Scientist: The target is a DUF2605 domain-containing protein from Cyanophyceae: MNHQADHTELLRTILKPLLEDFLYWFGRAKSLLENHDMPTLDTAEQADLLARIIGAHQEVMAAKTLFASLGEQVAVDLSVVNQWHQLVAECWTVSIAYHRSQDSTL

The starting nanobody, numbered sequentially, is: QVQLVESGGGLVQAGGSLRLSCAASGFTSGYYIMHWYRQAPGKEREWVAAISLRSGFAHYADSVKGRFTISRDNAKNTVYLQMNSLKPEDTAVYYCNVFEDYDDGSAEEYWGQGTQVTVSS

Predicted complex (target, then binder):
């Protein structure tokens, strides 16, 4: 039997950890790009990535606020969530490359 | 201290399937990305797939999309790579990798010992 309570609990179980994960990785990547040059990006590429991260970070914060206020009524478009996933993958690639470039003590 | 143990490699005919496992231990409270990499003889190590342990979202290299699936079992701190429709060019040593990010701006990277996958034609 499907009803609103079951759907709401599944959405919270899946969506909440996802939004928290996006906030973490976007926040960390934002800090990294603001303070350091990335070894895999030129200046224009880094500025573009940073702008996209700032925008996505703000979007995720807004979605999390709405989720906390409305629960099951969080209207997060799946295409937007997919865009956040793709951007997180870019953040991971850049962050890992930066970390490897800083591990000069090897 | 994070430790990674791969298993599940072997010899298989082209078109066949294998499932690799990467069991992890020693995790603390950090944020983790788990990866599979592979290295064929005489080639550079190449990235294959990644998964966030927290969200379960996965990404794949173009060469394996539609054939490989990365998944996780958080209760066991284990990541799997299901490899279907295997081709001779998938022959490589497969490595599990963990990237652990800390909120102080530092990070650590850990590698497993690798497991051999050989795909015969």
């Amino acid at each position: 039997m499907n009803h609103q309570a079951d759907h709401t609990e599944l959405l919270r179980t899946i969506l909440k950890p996802l939004l928290e994960d996006f906030l973490y990785w976007f926040g960390r990547a934002k800090s990294l790009l603001e303070n350091h040059d990335m070894p895999t990006l030129d200046t224009a590429e880094q500025a573009d990535l940073l702008a996209r991260i700032i925008g996505a970070h703000q979007e995720v914060m807004a979605a999390k606020t709405l989720f906390a206020s409305l629960g099951e009524q969080v209207a997060v478009d799946l295409s937007v969530v997919n865009q956040w996933h793709q951007l997180v993958a870019e953040c991971w690639t850049v962050s890992i490359a930066y970390h490897r470039s800083q591990d000069s003590t090897l | 201290q994070v430790q990674l143990v791969e298993s599940g490699g072997g010899l298989v005919q082209a078109g066949g399937s294998l499932r690799l496992s990467c069991a992890a231990s020693g995790f603390t409270s950090g944020y983790y990305i788990m990866h599979w990499y592979r290295q064929a003889p005489g080639k550079e190590r190449e990235w294959v797939a990644a998964i966030s342990l927290r969200s379960g979202f996965a990404h794949y290299a173009d060469s394996v999309k539609g054939r490989f699936t990365i998944s996780r079992d958080n209760a066991k701190n284990t990541v799997y790579l299901q490899m279907n429709s295997l081709k001779p060019e998938d022959t490589a040593v497969y490595y599990c990798n963990v990237f652990e990010d800390y909120d102080d701006g530092s990070a650590e990277e850990y590698w497993g010992q690798g497991t051999q996958v050989t795909v015969s034609s």

Colleague: All structures and binding outcomes here are computed, not measured.

Scientist: Is R54L+E108Y likely to gain or lose affinity?

Colleague: It is predicted to gain a great deal and becomes the incumbent, our best design so far. In CDR2, Leu54 trades arginine's salt bridge with target Glu20 for packing, still touching Asp21. In CDR3, Tyr108 grazes target His99, where glutamate had no steady contact. Binder Phe99 also gains target Ser95, and binder Asp103 a backbone hydrogen bond to target Tyr24. Either edit could be responsible.

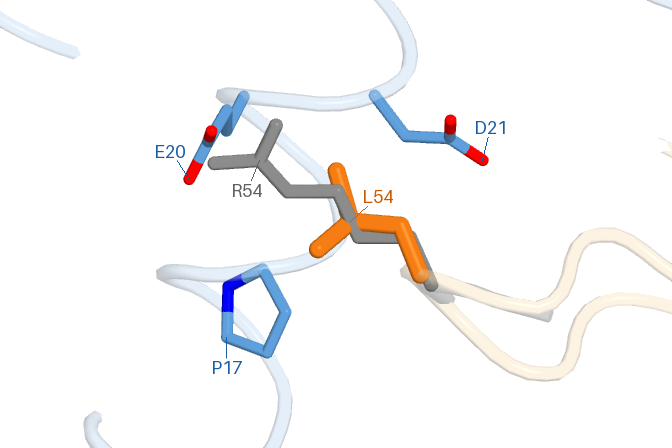
R54L beside target Pro17, Glu20 and Asp21, with the old side chain gray, the new orange and target residues blue. Each close-up shows one of several predicted models, with close polar atoms joined by dashes; only those that persist from model to model count as bonds in the text.

Scientist: True or false: I33V+F99W binds less tightly than the incumbent.

Colleague: True, far less in the prediction, which yields no reliable pose. Ile33 in CDR1 rests against target Trp25 and Trp92, and Phe99 in CDR3 against target Trp25, Ser95, Ile96 and His99. Valine may leave a gap, or tryptophan may crowd its site.

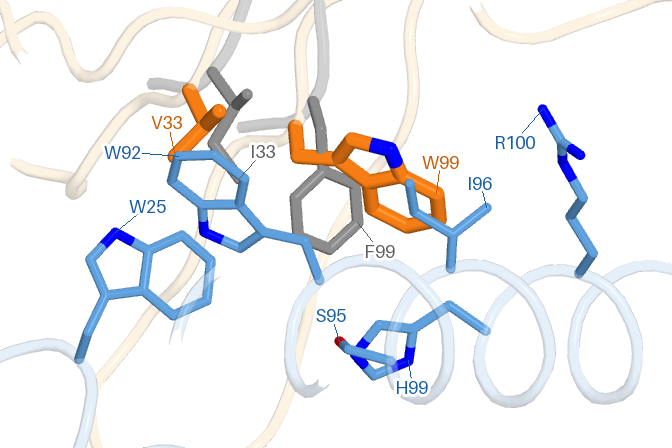
I33V+F99W near target Trp25, Trp92, Ile96 and His99.

Scientist: Does Y32V+I33L outperform the incumbent?

Colleague: Yes, predicted binding improves, and both edits carry forward. In CDR1, Val32 gives up tyrosine's glancing contact with target Trp25, while Leu33 meets the same two tryptophans as isoleucine. Leucine's shape may fit better, but the contacts don't explain the gain.

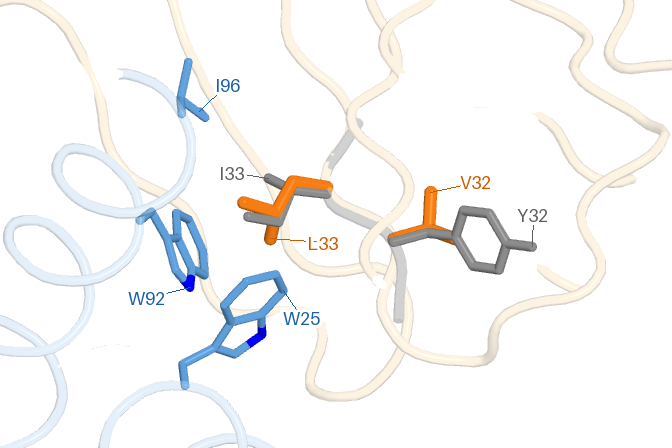
Y32V+I33L near target Trp25, Trp92 and Ile96.

Scientist: Does I51L+F57Y make the binder less effective?

Colleague: Yes, far less by prediction, with no dependable placement. In CDR2, Ile51 only brushes target Trp92, whereas Phe57 nestles against target Leu18, Phe22, Val81 and His85. That largely nonpolar patch may not accommodate tyrosine's hydroxyl.

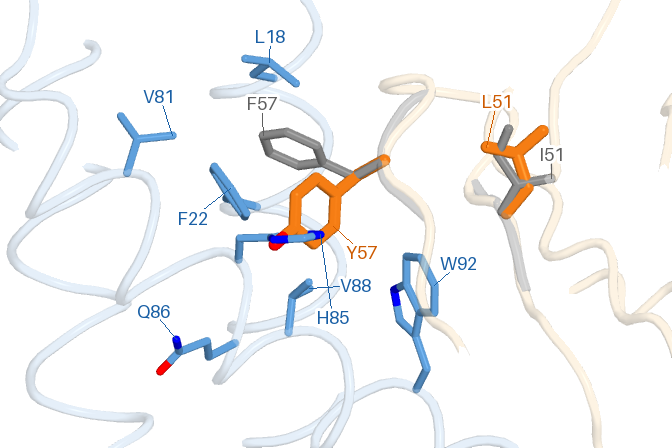
I51L+F57Y overlaid on the earlier pose, near target Leu18, Phe22, His85 and Trp92.

Scientist: Does S55I+A58R bind less or more avidly than the incumbent?

Colleague: Much less avidly, the model predicts, and its pose is uncertain. Isoleucine removes the CDR2 hydroxyl at Ser55, a residue that hydrogen-bonds to target Asp21. Arginine adds bulk where binder Ala58 makes a backbone hydrogen bond to target His85. Either could disrupt the fit.

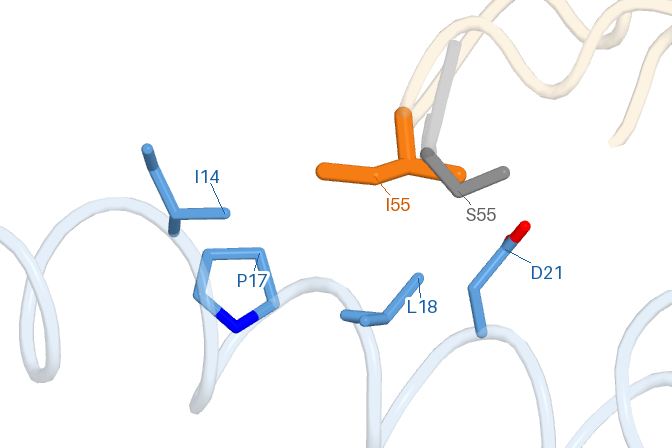
S55I near target Pro17, Leu18 and Asp21.

Scientist: Should L33D+I51G gain or lose affinity?

Colleague: A large loss is expected, with no convincing pose. Aspartate puts a charge where binder Leu33 meets target Trp25 and Trp92, and burying charge is costly. Glycine at binder position 51 may also loosen CDR2.

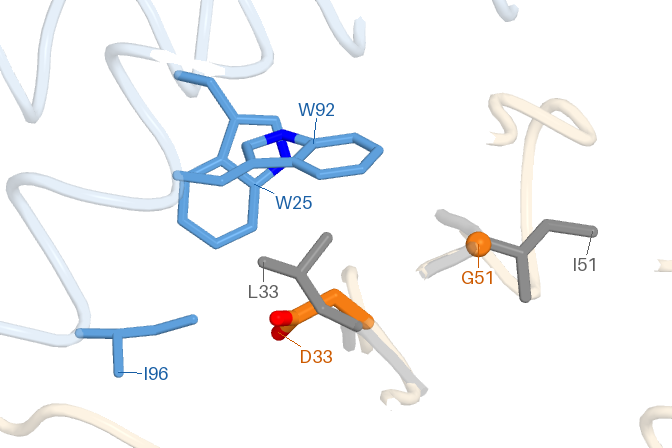
L33D+I51G overlaid on the earlier pose, near target Trp25 and Trp92.

Scientist: True or false: S55D+Y102R weakens binding.

Colleague: True, predicted binding falls sharply, leaving the pose unresolved. Aspartate may repel target Asp21, the hydrogen-bond partner of binder Ser55. Tyr102 in CDR3 only skims target Tyr24 and Arg28, though arginine there could also meet a like charge.

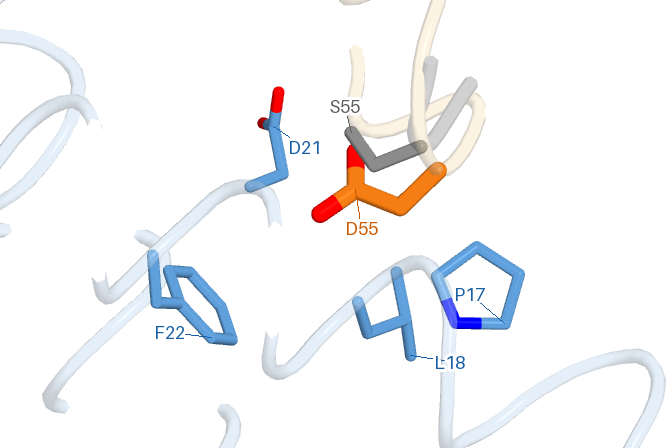
S55D overlaid on the earlier pose, near target Leu18 and Asp21.

Scientist: Is it fair to say S52G+Y110L beats the incumbent?

Colleague: No, it is predicted to do far worse, without a trustworthy pose. Ser52 in CDR2 hydrogen-bonds to target Asp21 and touches Trp92, roles glycine probably cannot fill. Tyr110 in CDR3 has no steady target contact but might support its loop.

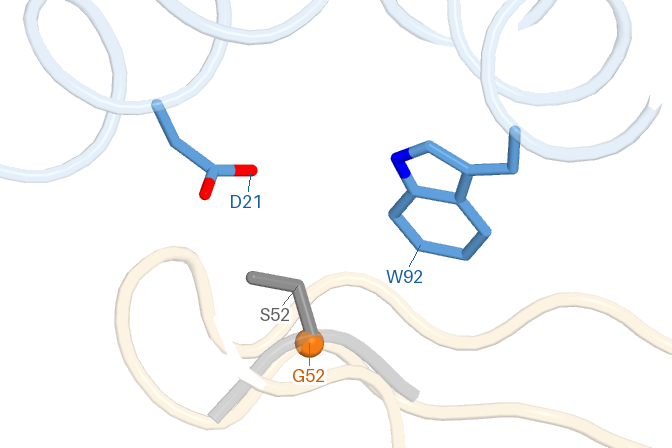
S52G overlaid on the earlier pose, near target Asp21 and Trp92.

Scientist: Does L54H+D103Y leave the binder less effective?

Colleague: No, it is modelled as about equally effective, so the incumbent stays. His54 keeps leucine's partners, adding target Pro17 and a hydrogen bond to Glu20. Tyr103 keeps the backbone bond to target Tyr24 and adds packing there. Binder Ser55 gains target Pro17, while binder Phe57 loses target Val81. Extra contacts need not improve a design.

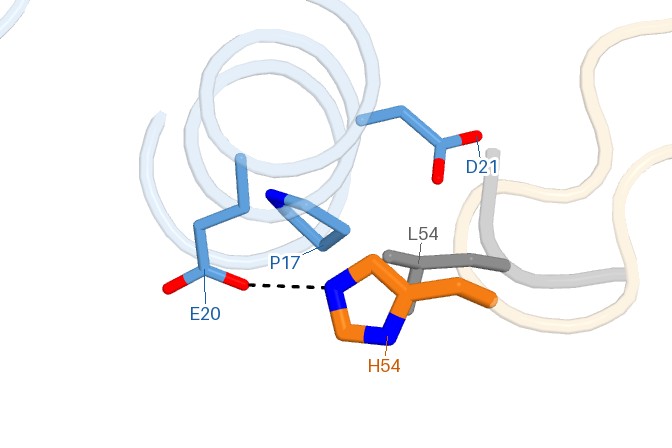
L54H near target Pro17, Glu20 and Asp21.

Scientist: Would S52R+D103V bind less or more avidly?

Colleague: Less avidly, by prediction. Arg52 replaces serine's hydrogen bond to target Asp21 with a salt bridge and reaches His85 and Val88. However, binder Leu54 loses target Glu20, and binder Phe57 loses target Leu18 and Phe22, suggesting arginine displaces its neighbors. Val103 swaps the backbone bond to target Tyr24 for packing.

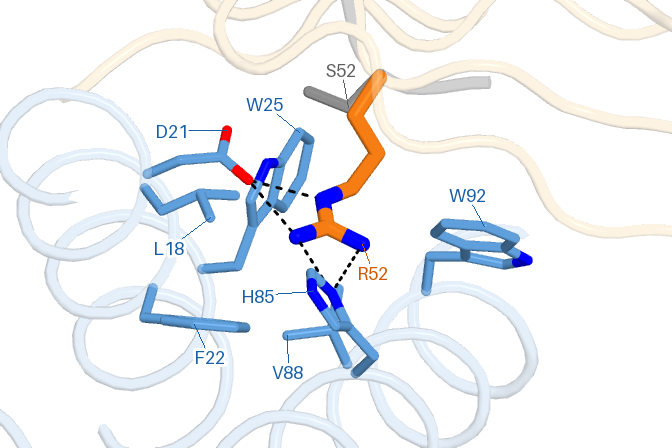
S52R near target Asp21, His85, Val88 and Trp92.

Scientist: Is affinity likely to rise or fall with L54D+S106F?

Colleague: It is predicted to fall steeply, and no clear pose emerges. Binder Leu54 lies against target Glu20 and Asp21, which would probably repel aspartate. Phenylalanine also adds bulk in CDR3, where Ser106 just reaches target Arg28.

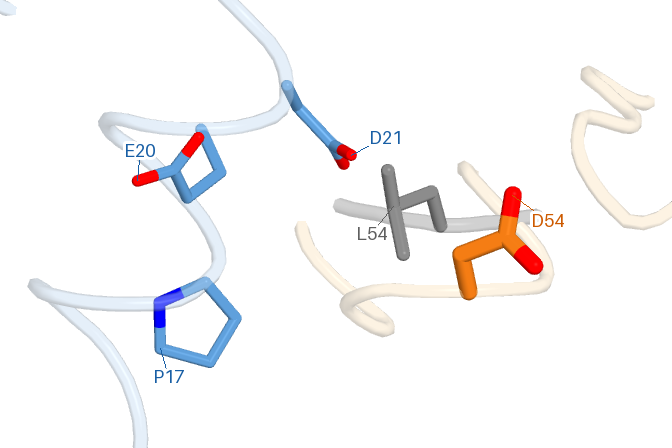
L54D near target Pro17, Glu20 and Asp21.

Scientist: True or false: L33D+Y102L binds less tightly.

Colleague: True, far less as modelled, with no reliable placement. Binder Tyr102 has only marginal contacts to lose. Both designs containing Asp33 fare badly, which suggests, without isolating it, that target Trp25 and Trp92 want a nonpolar partner.

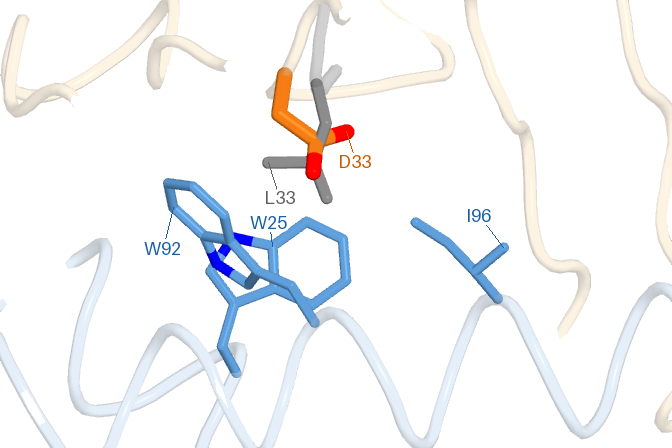
L33D overlaid on the earlier pose, near target Trp25, Trp92 and Ile96.

Scientist: Does L33I+E109D outperform the incumbent?

Colleague: No, its computed binding is far worse. Ile33 still meets both target tryptophans, and Asp109 in CDR3 keeps glutamate's salt bridge with target Arg100. Binder His59 loses its hydrogen bond to the backbone of target His85, but the contacts hardly explain so large a drop.

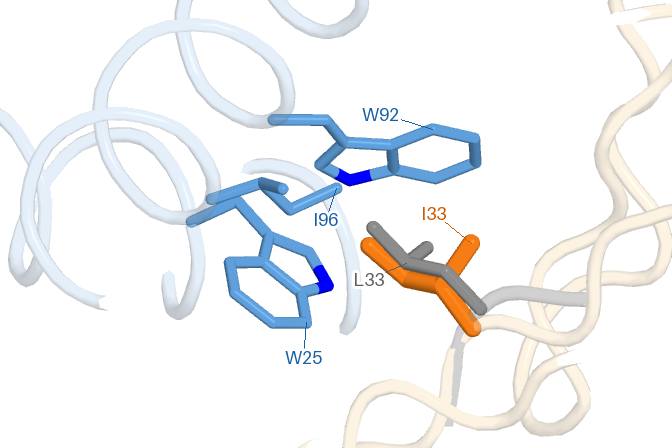
L33I near target Trp25, Trp92 and Ile96.

Scientist: Does S52A+F57Y make binding less effective?

Colleague: Yes, much less in the model, which cannot place it confidently. Alanine lacks the hydroxyl that binder Ser52 offers target Asp21, while Tyr57 again brings one toward target Leu18 and Phe22. Either polarity change could hurt.

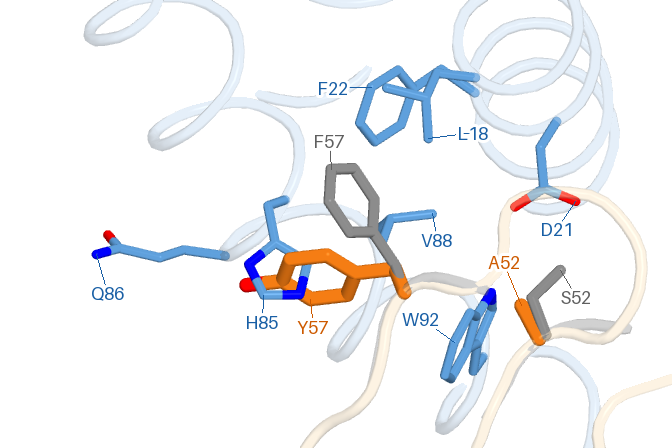
S52A+F57Y overlaid on the earlier pose, near target Leu18, Asp21, Phe22 and Trp92.

Scientist: Is S55D+F99E a less or more avid binder?

Colleague: Far less avid by prediction, with no settled pose. Asp55 again risks repelling target Asp21, and glutamate replaces the binder ring lying against target Trp25 and Ile96, probably sacrificing nonpolar packing.

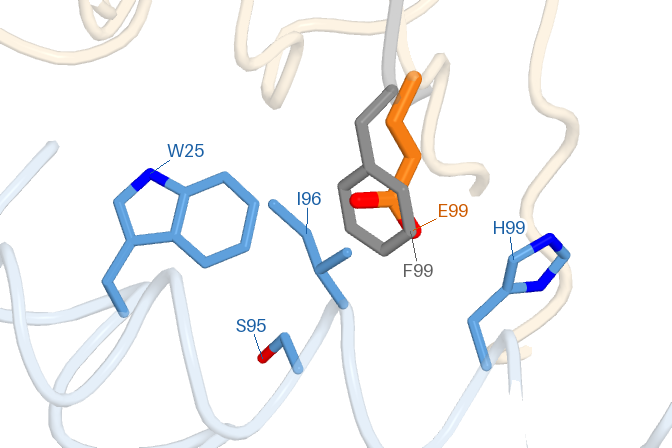
F99E overlaid on the earlier pose, near target Trp25, Ser95, Ile96 and His99.

Scientist: Is F57I+D103P likely to gain or lose affinity?

Colleague: It is expected to gain, and becomes the incumbent. Ile57 keeps target Leu18, Phe22 and His85, exchanging Val81 for Trp92. Pro103 trades the backbone bond to target Tyr24 for packing, and binder Glu109 gains target His99. Isoleucine may fit the patch better, or proline may stiffen CDR3.

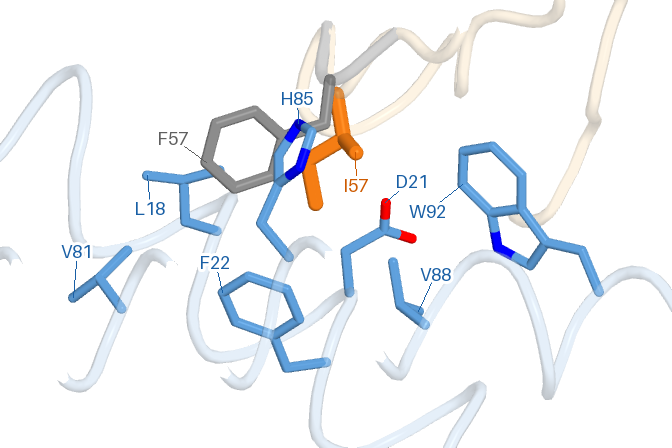
F57I near target Leu18, Phe22, Val81, His85 and Trp92.

Scientist: Which design is best overall?

Colleague: The one carrying Y32V+I33L+R54L+F57I+D103P+E108Y, with a confidently modelled interface and far better predicted binding than the start: QVQLVESGGGLVQAGGSLRLSCAASGFTSGYVLMHWYRQAPGKEREWVAAISLLSGIAHYADSVKGRFTISRDNAKNTVYLQMNSLKPEDTAVYYCNVFEDYPDGSAYEYWGQGTQVTVSS

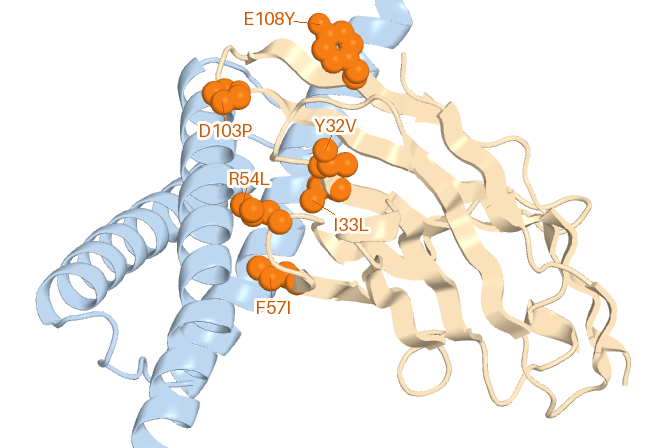
The final complex, with the target pale blue, the binder pale orange and side chains changed from the start as orange spheres.

Scientist: What does this target want from a binder?

Colleague: The predictions favor nonpolar side chains against its helices: binder Leu33 on target Trp25 and Trp92, Ile57 on the target's Leu18 and Phe22 patch, and Phe99 on target Trp25 and Ile96. Around target Asp21, they favor small hydrogen-bonding serines at binder positions 52 and 55, with leucine or perhaps histidine at 54. Binder Asp101 and Glu109 pair with target Arg28 and Arg100, while binder Tyr37 and His59 hydrogen-bond to target Arg100 and His85, respectively.

They disfavor acids at binder positions 33, 54, 55 and 99, tyrosine at 57, and replacing either serine. Since the edits come in pairs, each single-position preference remains an inference.